# Mutating a nanobody against a MarR family regulator

Target, a MarR family transcriptional regulator from Bacillota: MNELDLYRSLSRNNNLSKSEMNVVIYCYNEKHTSKEIASYLGWKSPNIARLLIAMFNKGLLTRQQLEDKKTYIYTTDNSSPLLELE

Starting nanobody, numbered sequentially along the chain: QVQLQESGGGLVQAGGSLRLSCAASGIILRGNVLAWYRQTPGKQRERIAIIDTDGKLYYVDSVKGRFTISRDDAKNTMYLQMNSLIPEDTAVYYCNLFRVSEDGNEHFWGRGTQVTVSS

Every structure and binding outcome described here was computed, not measured.

## Asp52Lys/Asn105Gln

This variant was predicted to bind far worse than the starting nanobody and had no reliable pose. Asp52 in CDR2 had grazed target Lys58, while Asn105 in CDR3 had hydrogen-bonded to target Asp77. Lysine may have introduced repulsion, and the longer glutamine may have misplaced its amide.

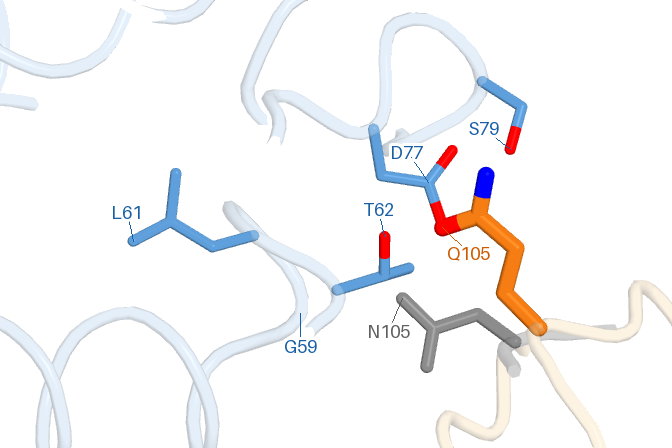
Asn105Gln overlaid on the earlier pose near target Asp77, with the old side chain gray, the new one orange and target residues blue. These views use one predicted model apiece and draw its polar contacts as dashes; the description keeps to bonds found in a majority of the models.

## Ile50Arg/Ser101Val

The pair came out far behind in the prediction, with its placement uncertain. Ile50 in CDR2 had rested against target Pro81 and Leu82, a nonpolar patch probably ill suited to charged arginine. Ser101 in CDR3 had only brushed target Phe56.

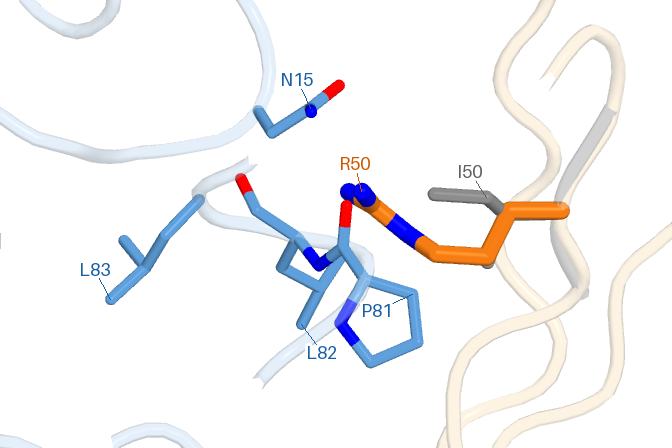
Ile50Arg overlaid on the earlier pose near target Pro81 and Leu82.

## Ile50Glu/Asp52Ser

Predicted binding was much worse, and no convincing complex formed. Serine replaced an aspartate with little target contact, while glutamate displaced the isoleucine covering target Pro81 and Leu82. That patch seemed to disfavor either charge, although neither had been tested alone.

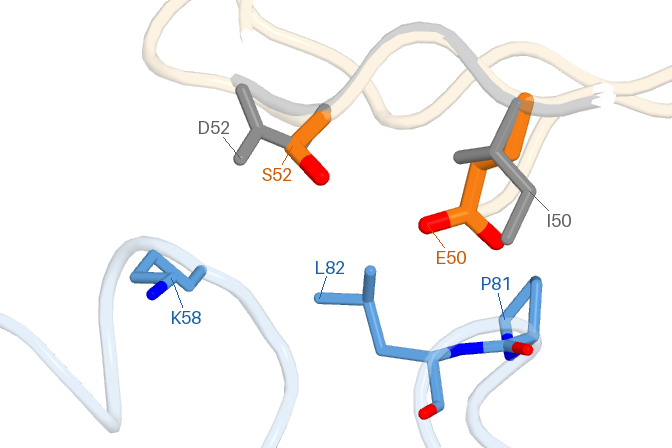
Ile50Glu/Asp52Ser overlaid on the earlier pose near target Lys58, Pro81 and Leu82.

## Phe98His/His107Val

These CDR3 mutations came out far behind in the prediction, leaving the pose unresolved. Phe98 had lain against target Gly59, Ser79, Ser80 and Pro81, and the smaller, more polar histidine may have covered them poorly. Valine's side chain could not replace the hydrogen bond from His107 to the target's Ser79 backbone.

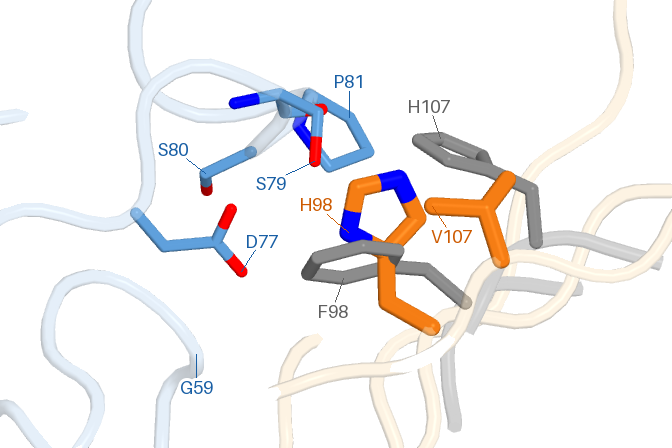
Phe98His/His107Val beside target Ser79, Ser80 and Pro81.

## Phe98Tyr/Val100Ile

This variant was predicted to bind better and became the parent sequence. Tyr98 kept the packing on target Ser79, Ser80 and Pro81, left Gly59, and both touched and hydrogen-bonded to Asp77. Ile100 retained target Asn57 but not Gly59, and binder Thr53 gained contact with target Lys58. Adding a hydroxyl while preserving the aromatic ring plausibly helped, though isoleucine may have contributed.

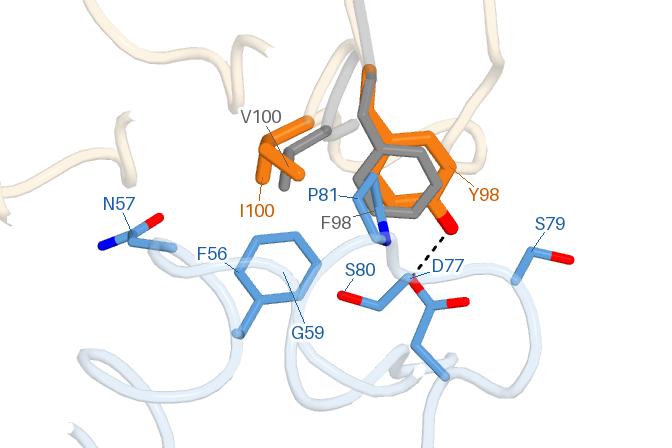
Phe98Tyr/Val100Ile among target Asn57, Asp77, Ser79 and Pro81.

## Asp52Met/Thr53Arg

The prediction put this CDR2 pair far behind the parent sequence. Met52 still touched target Leu82, and Arg53 kept the hydrogen bond to the target's Asn57 backbone but lost contact with Lys58. Elsewhere, binder Val33 left target Pro81, and binder Tyr37 lost its bond to target Glu84. The longer side chains may have shifted the nanobody.

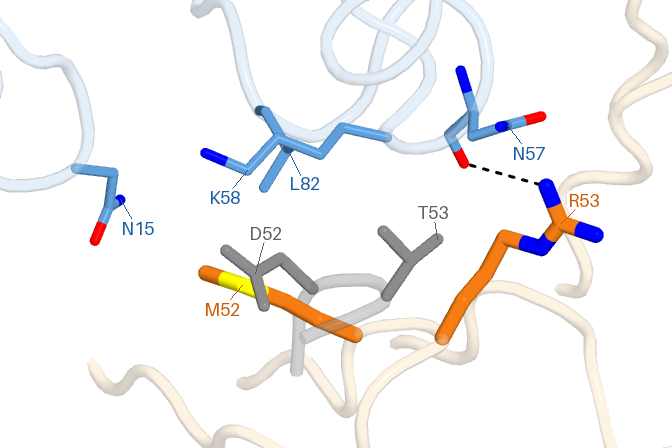
Asp52Met/Thr53Arg near target Asn57, Lys58 and Leu82.

## Ile50Val/Tyr58Asn

These CDR2 mutations came out ahead in the prediction, and both were carried forward. Val50 kept target Leu82 but gave up Pro81. Where Tyr58 had leaned on target Asn15, Asn58 hydrogen-bonded to the target's Asn13 backbone. The backbone of binder Leu57 also bonded to target Asn15, although binder Thr53 lost its bond to target Asn57. Smaller side chains may have let CDR2 settle against the target's asparagine-rich loop.

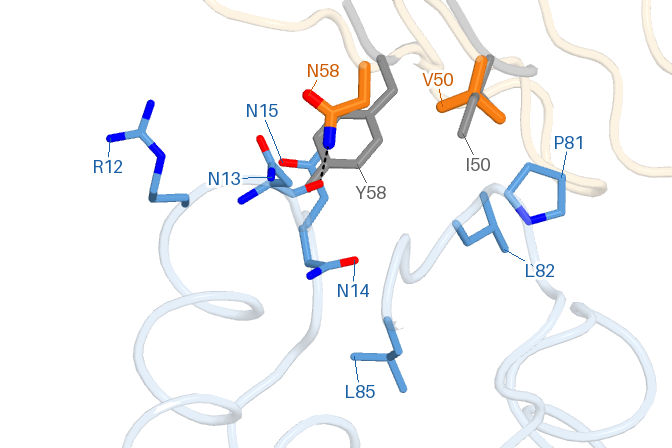
Ile50Val/Tyr58Asn near target Asn13, Asn15, Pro81 and Leu82.

## Tyr98Asp/Asn105Phe

The variant was predicted to bind far worse and could not be placed reliably. Both original CDR3 residues had hydrogen-bonded to target Asp77. Aspartate probably repelled that carboxylate while sacrificing the ring's packing, and phenylalanine offered no side-chain donor.

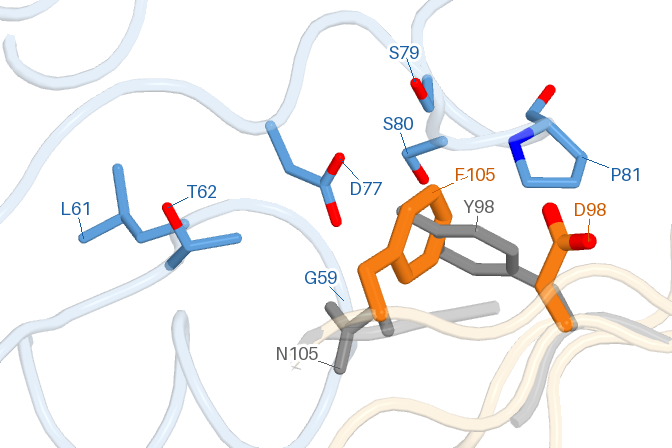
Tyr98Asp/Asn105Phe overlaid on the earlier pose around target Asp77.

## Val33Ile/Tyr98Arg

This combination fell far behind in the prediction, without a dependable pose. Val33 in CDR1 had fitted against target Pro81 and Leu82, where isoleucine may have been too large. Arginine could in principle pair with target Asp77, but it lacked the ring that Tyr98 had laid along target Ser79 to Pro81.

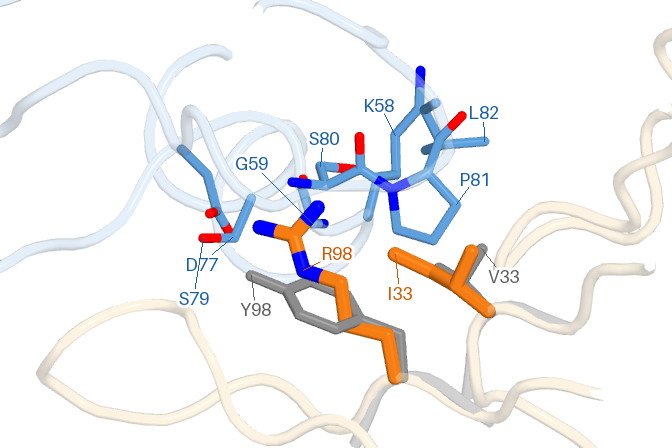
Tyr98Arg/Val33Ile overlaid on the earlier pose near target Asp77, Pro81 and Leu82.

## Ala35Gly/Asn105Ala

Predicted binding was much worse than for the parent sequence. Gly35 in CDR1 lost alanine's faint contact with target Pro81, and Ala105 merely grazed target Asp77, where asparagine had formed a hydrogen bond. Binder Val33 and Ile100 also lost packing on target Leu82 and Asn57, respectively. A new salt bridge between binder Arg47 and target Glu84 apparently could not compensate.

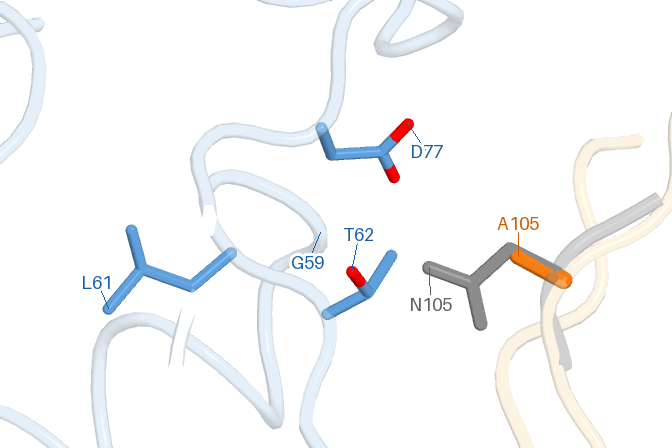
Asn105Ala beside target Asp77.

## Tyr98His/Glu102Leu

These CDR3 mutations were predicted to bind far worse, and the pose became uncertain. Glu102 had touched target Phe56 and formed a salt bridge with target Arg63, which neutral leucine could not maintain. Histidine, shorter than tyrosine, may have been unable to reach target Asp77 while covering Pro81.

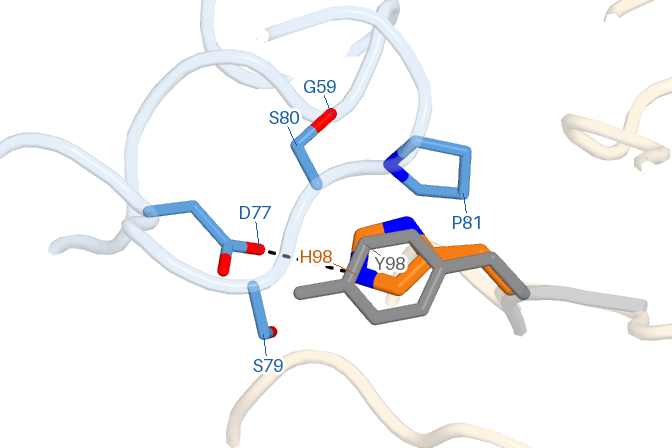
Tyr98His near target Asp77, Ser79 and Pro81.

## Asn58Tyr/Tyr98Phe

Restoring these two starting residues put the variant far behind in the prediction. Tyr58 packed on target Asn15 and Leu82 instead of bonding to the Asn13 backbone, and binder Leu57 lost its backbone bond to target Asn15. Phe98 touched target Gly59, Ser80 and Pro81 but no longer Asp77 or Ser79. The lost hydrogen bonds probably mattered, though the two reversions could not be weighed separately.

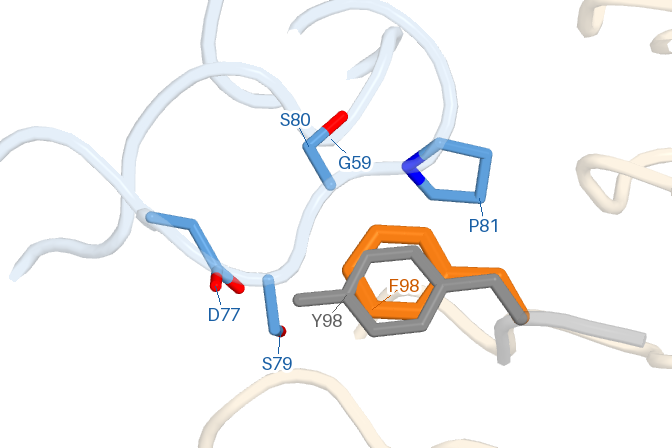
Tyr98Phe near target Gly59, Asp77 and Pro81.

## Leu57Thr/Asn58Asp

This CDR2 variant was predicted to bind better and became the parent sequence. The backbone bond from binder position 57 moved from target Asn15 to Asn14. Asp58 packed on target Asn14 and bonded to its backbone, replacing the bond to Asn13. Binder Lys56 gained packing on target Asn14 and a backbone bond to Asn15, while framework Asp61 formed a salt bridge with target Arg12. The benefit seemed to come from a closer fit along the whole loop.

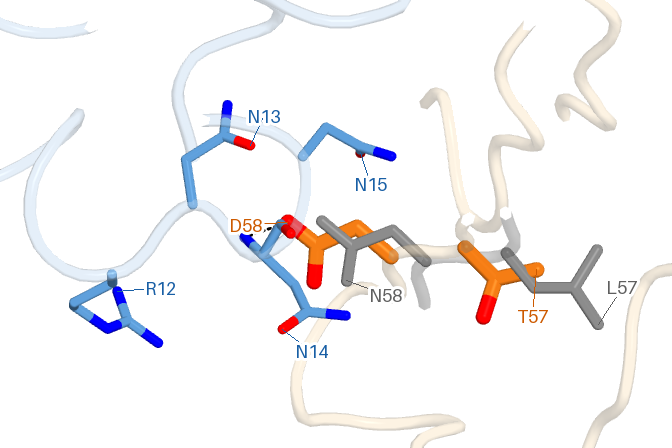
Leu57Thr/Asn58Asp beside target Arg12, Asn13, Asn14 and Asn15.

## Lys56Asp/Tyr98Arg

The pair came out far behind in the prediction, with no trustworthy pose. Lys56 in CDR2 had packed on target Asn14 and bonded to its backbone, a reach that short, acidic aspartate probably lacked. Arg98 again removed the ring beside target Asp77 and Pro81, so either mutation could have been responsible.

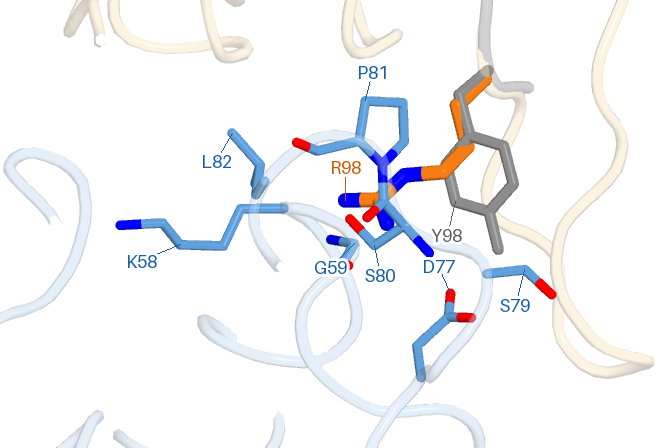
Tyr98Arg overlaid on the earlier pose near target Asp77 and Pro81.

## Asp52Glu/Asp58Tyr

This variant was predicted to bind much worse. Glu52 kept target Leu82 and gained a salt bridge with target Lys58, but binder Lys56 now sat near that same positive charge. Tyr58 rested on target Asn15, giving up aspartate's bond and packing at Asn14. Binder Val33 and Ala35 also left target Leu82 and Pro81, respectively. The bulky ring may have held CDR2 away from the loop.

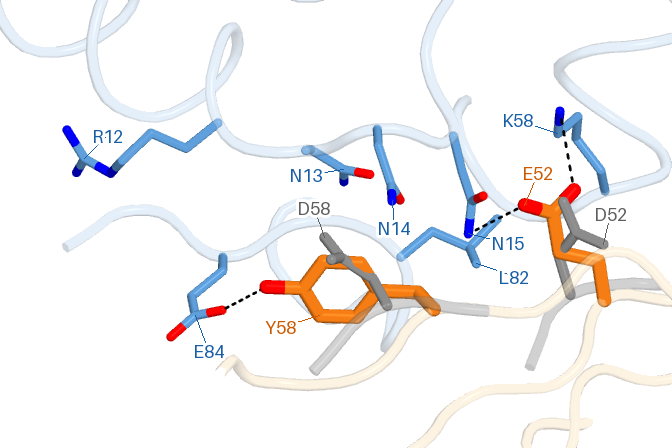
Asp52Glu/Asp58Tyr near target Asn14, Asn15, Lys58 and Leu82.

## Thr57Tyr/Ile100Gly

The prediction placed this variant far behind. Tyr57 preserved the backbone bond to target Asn14, but Gly100 lost all of isoleucine's packing on target Asn57, Lys58 and Gly59. Binder Tyr98 also lost packing on target Asp77 and Ser79. Removing the side chain at position 100 probably loosened CDR3, although Tyr57 may have shared the cost.

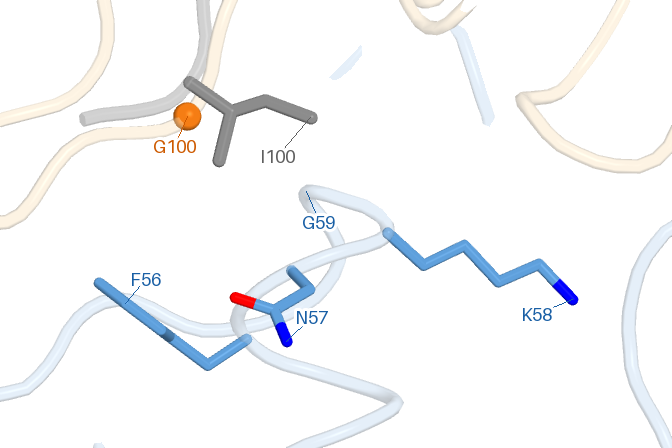
Ile100Gly beside target Asn57, Lys58 and Gly59.

## What the predictions favor

The best design carried Ile50Val/Leu57Thr/Tyr58Asp/Phe98Tyr/Val100Ile. It was predicted to bind far better than the starting nanobody, with a confidently modelled interface.

Its sequence: QVQLQESGGGLVQAGGSLRLSCAASGIILRGNVLAWYRQTPGKQRERIAVIDTDGKTDYVDSVKGRFTISRDDAKNTMYLQMNSLIPEDTAVYYCNLYRISEDGNEHFWGRGTQVTVSS

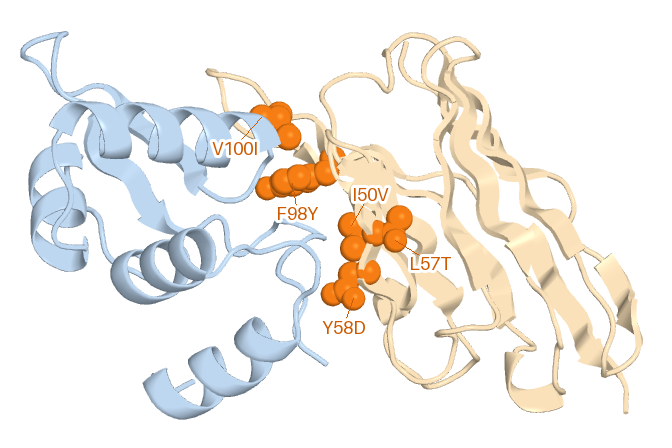
The final complex, with the target pale blue, the nanobody pale orange and side chains that differ from the start as orange spheres.

Because mutations came in pairs, individual preferences remain inferences. The predictions favor compact nonpolar residues at binder positions 33, 35 and 50 against target Pro81 and Leu82. In CDR3, they favor Tyr98 for both packing and hydrogen bonding, Asn105 as a second partner for target Asp77, and His107 against the target's Ser79 backbone. A branched side chain at binder position 100 covers target Asn57 to Gly59, and acidic Glu102 meets target Arg63.

Along the target's Arg12 to Asn15 loop, they favor binder Lys56, Thr57 and a small polar residue at 58, ideally aspartate, with framework Asp61 pairing with target Arg12. Framework Tyr37 and Arg47 hold target Glu84 and Pro81.

The predictions argue against charge at binder position 50, tyrosine at 58, histidine or charged residues at 98, and glycine at 100. They also caution against gaining one salt bridge at the expense of the surrounding packing and hydrogen bonds.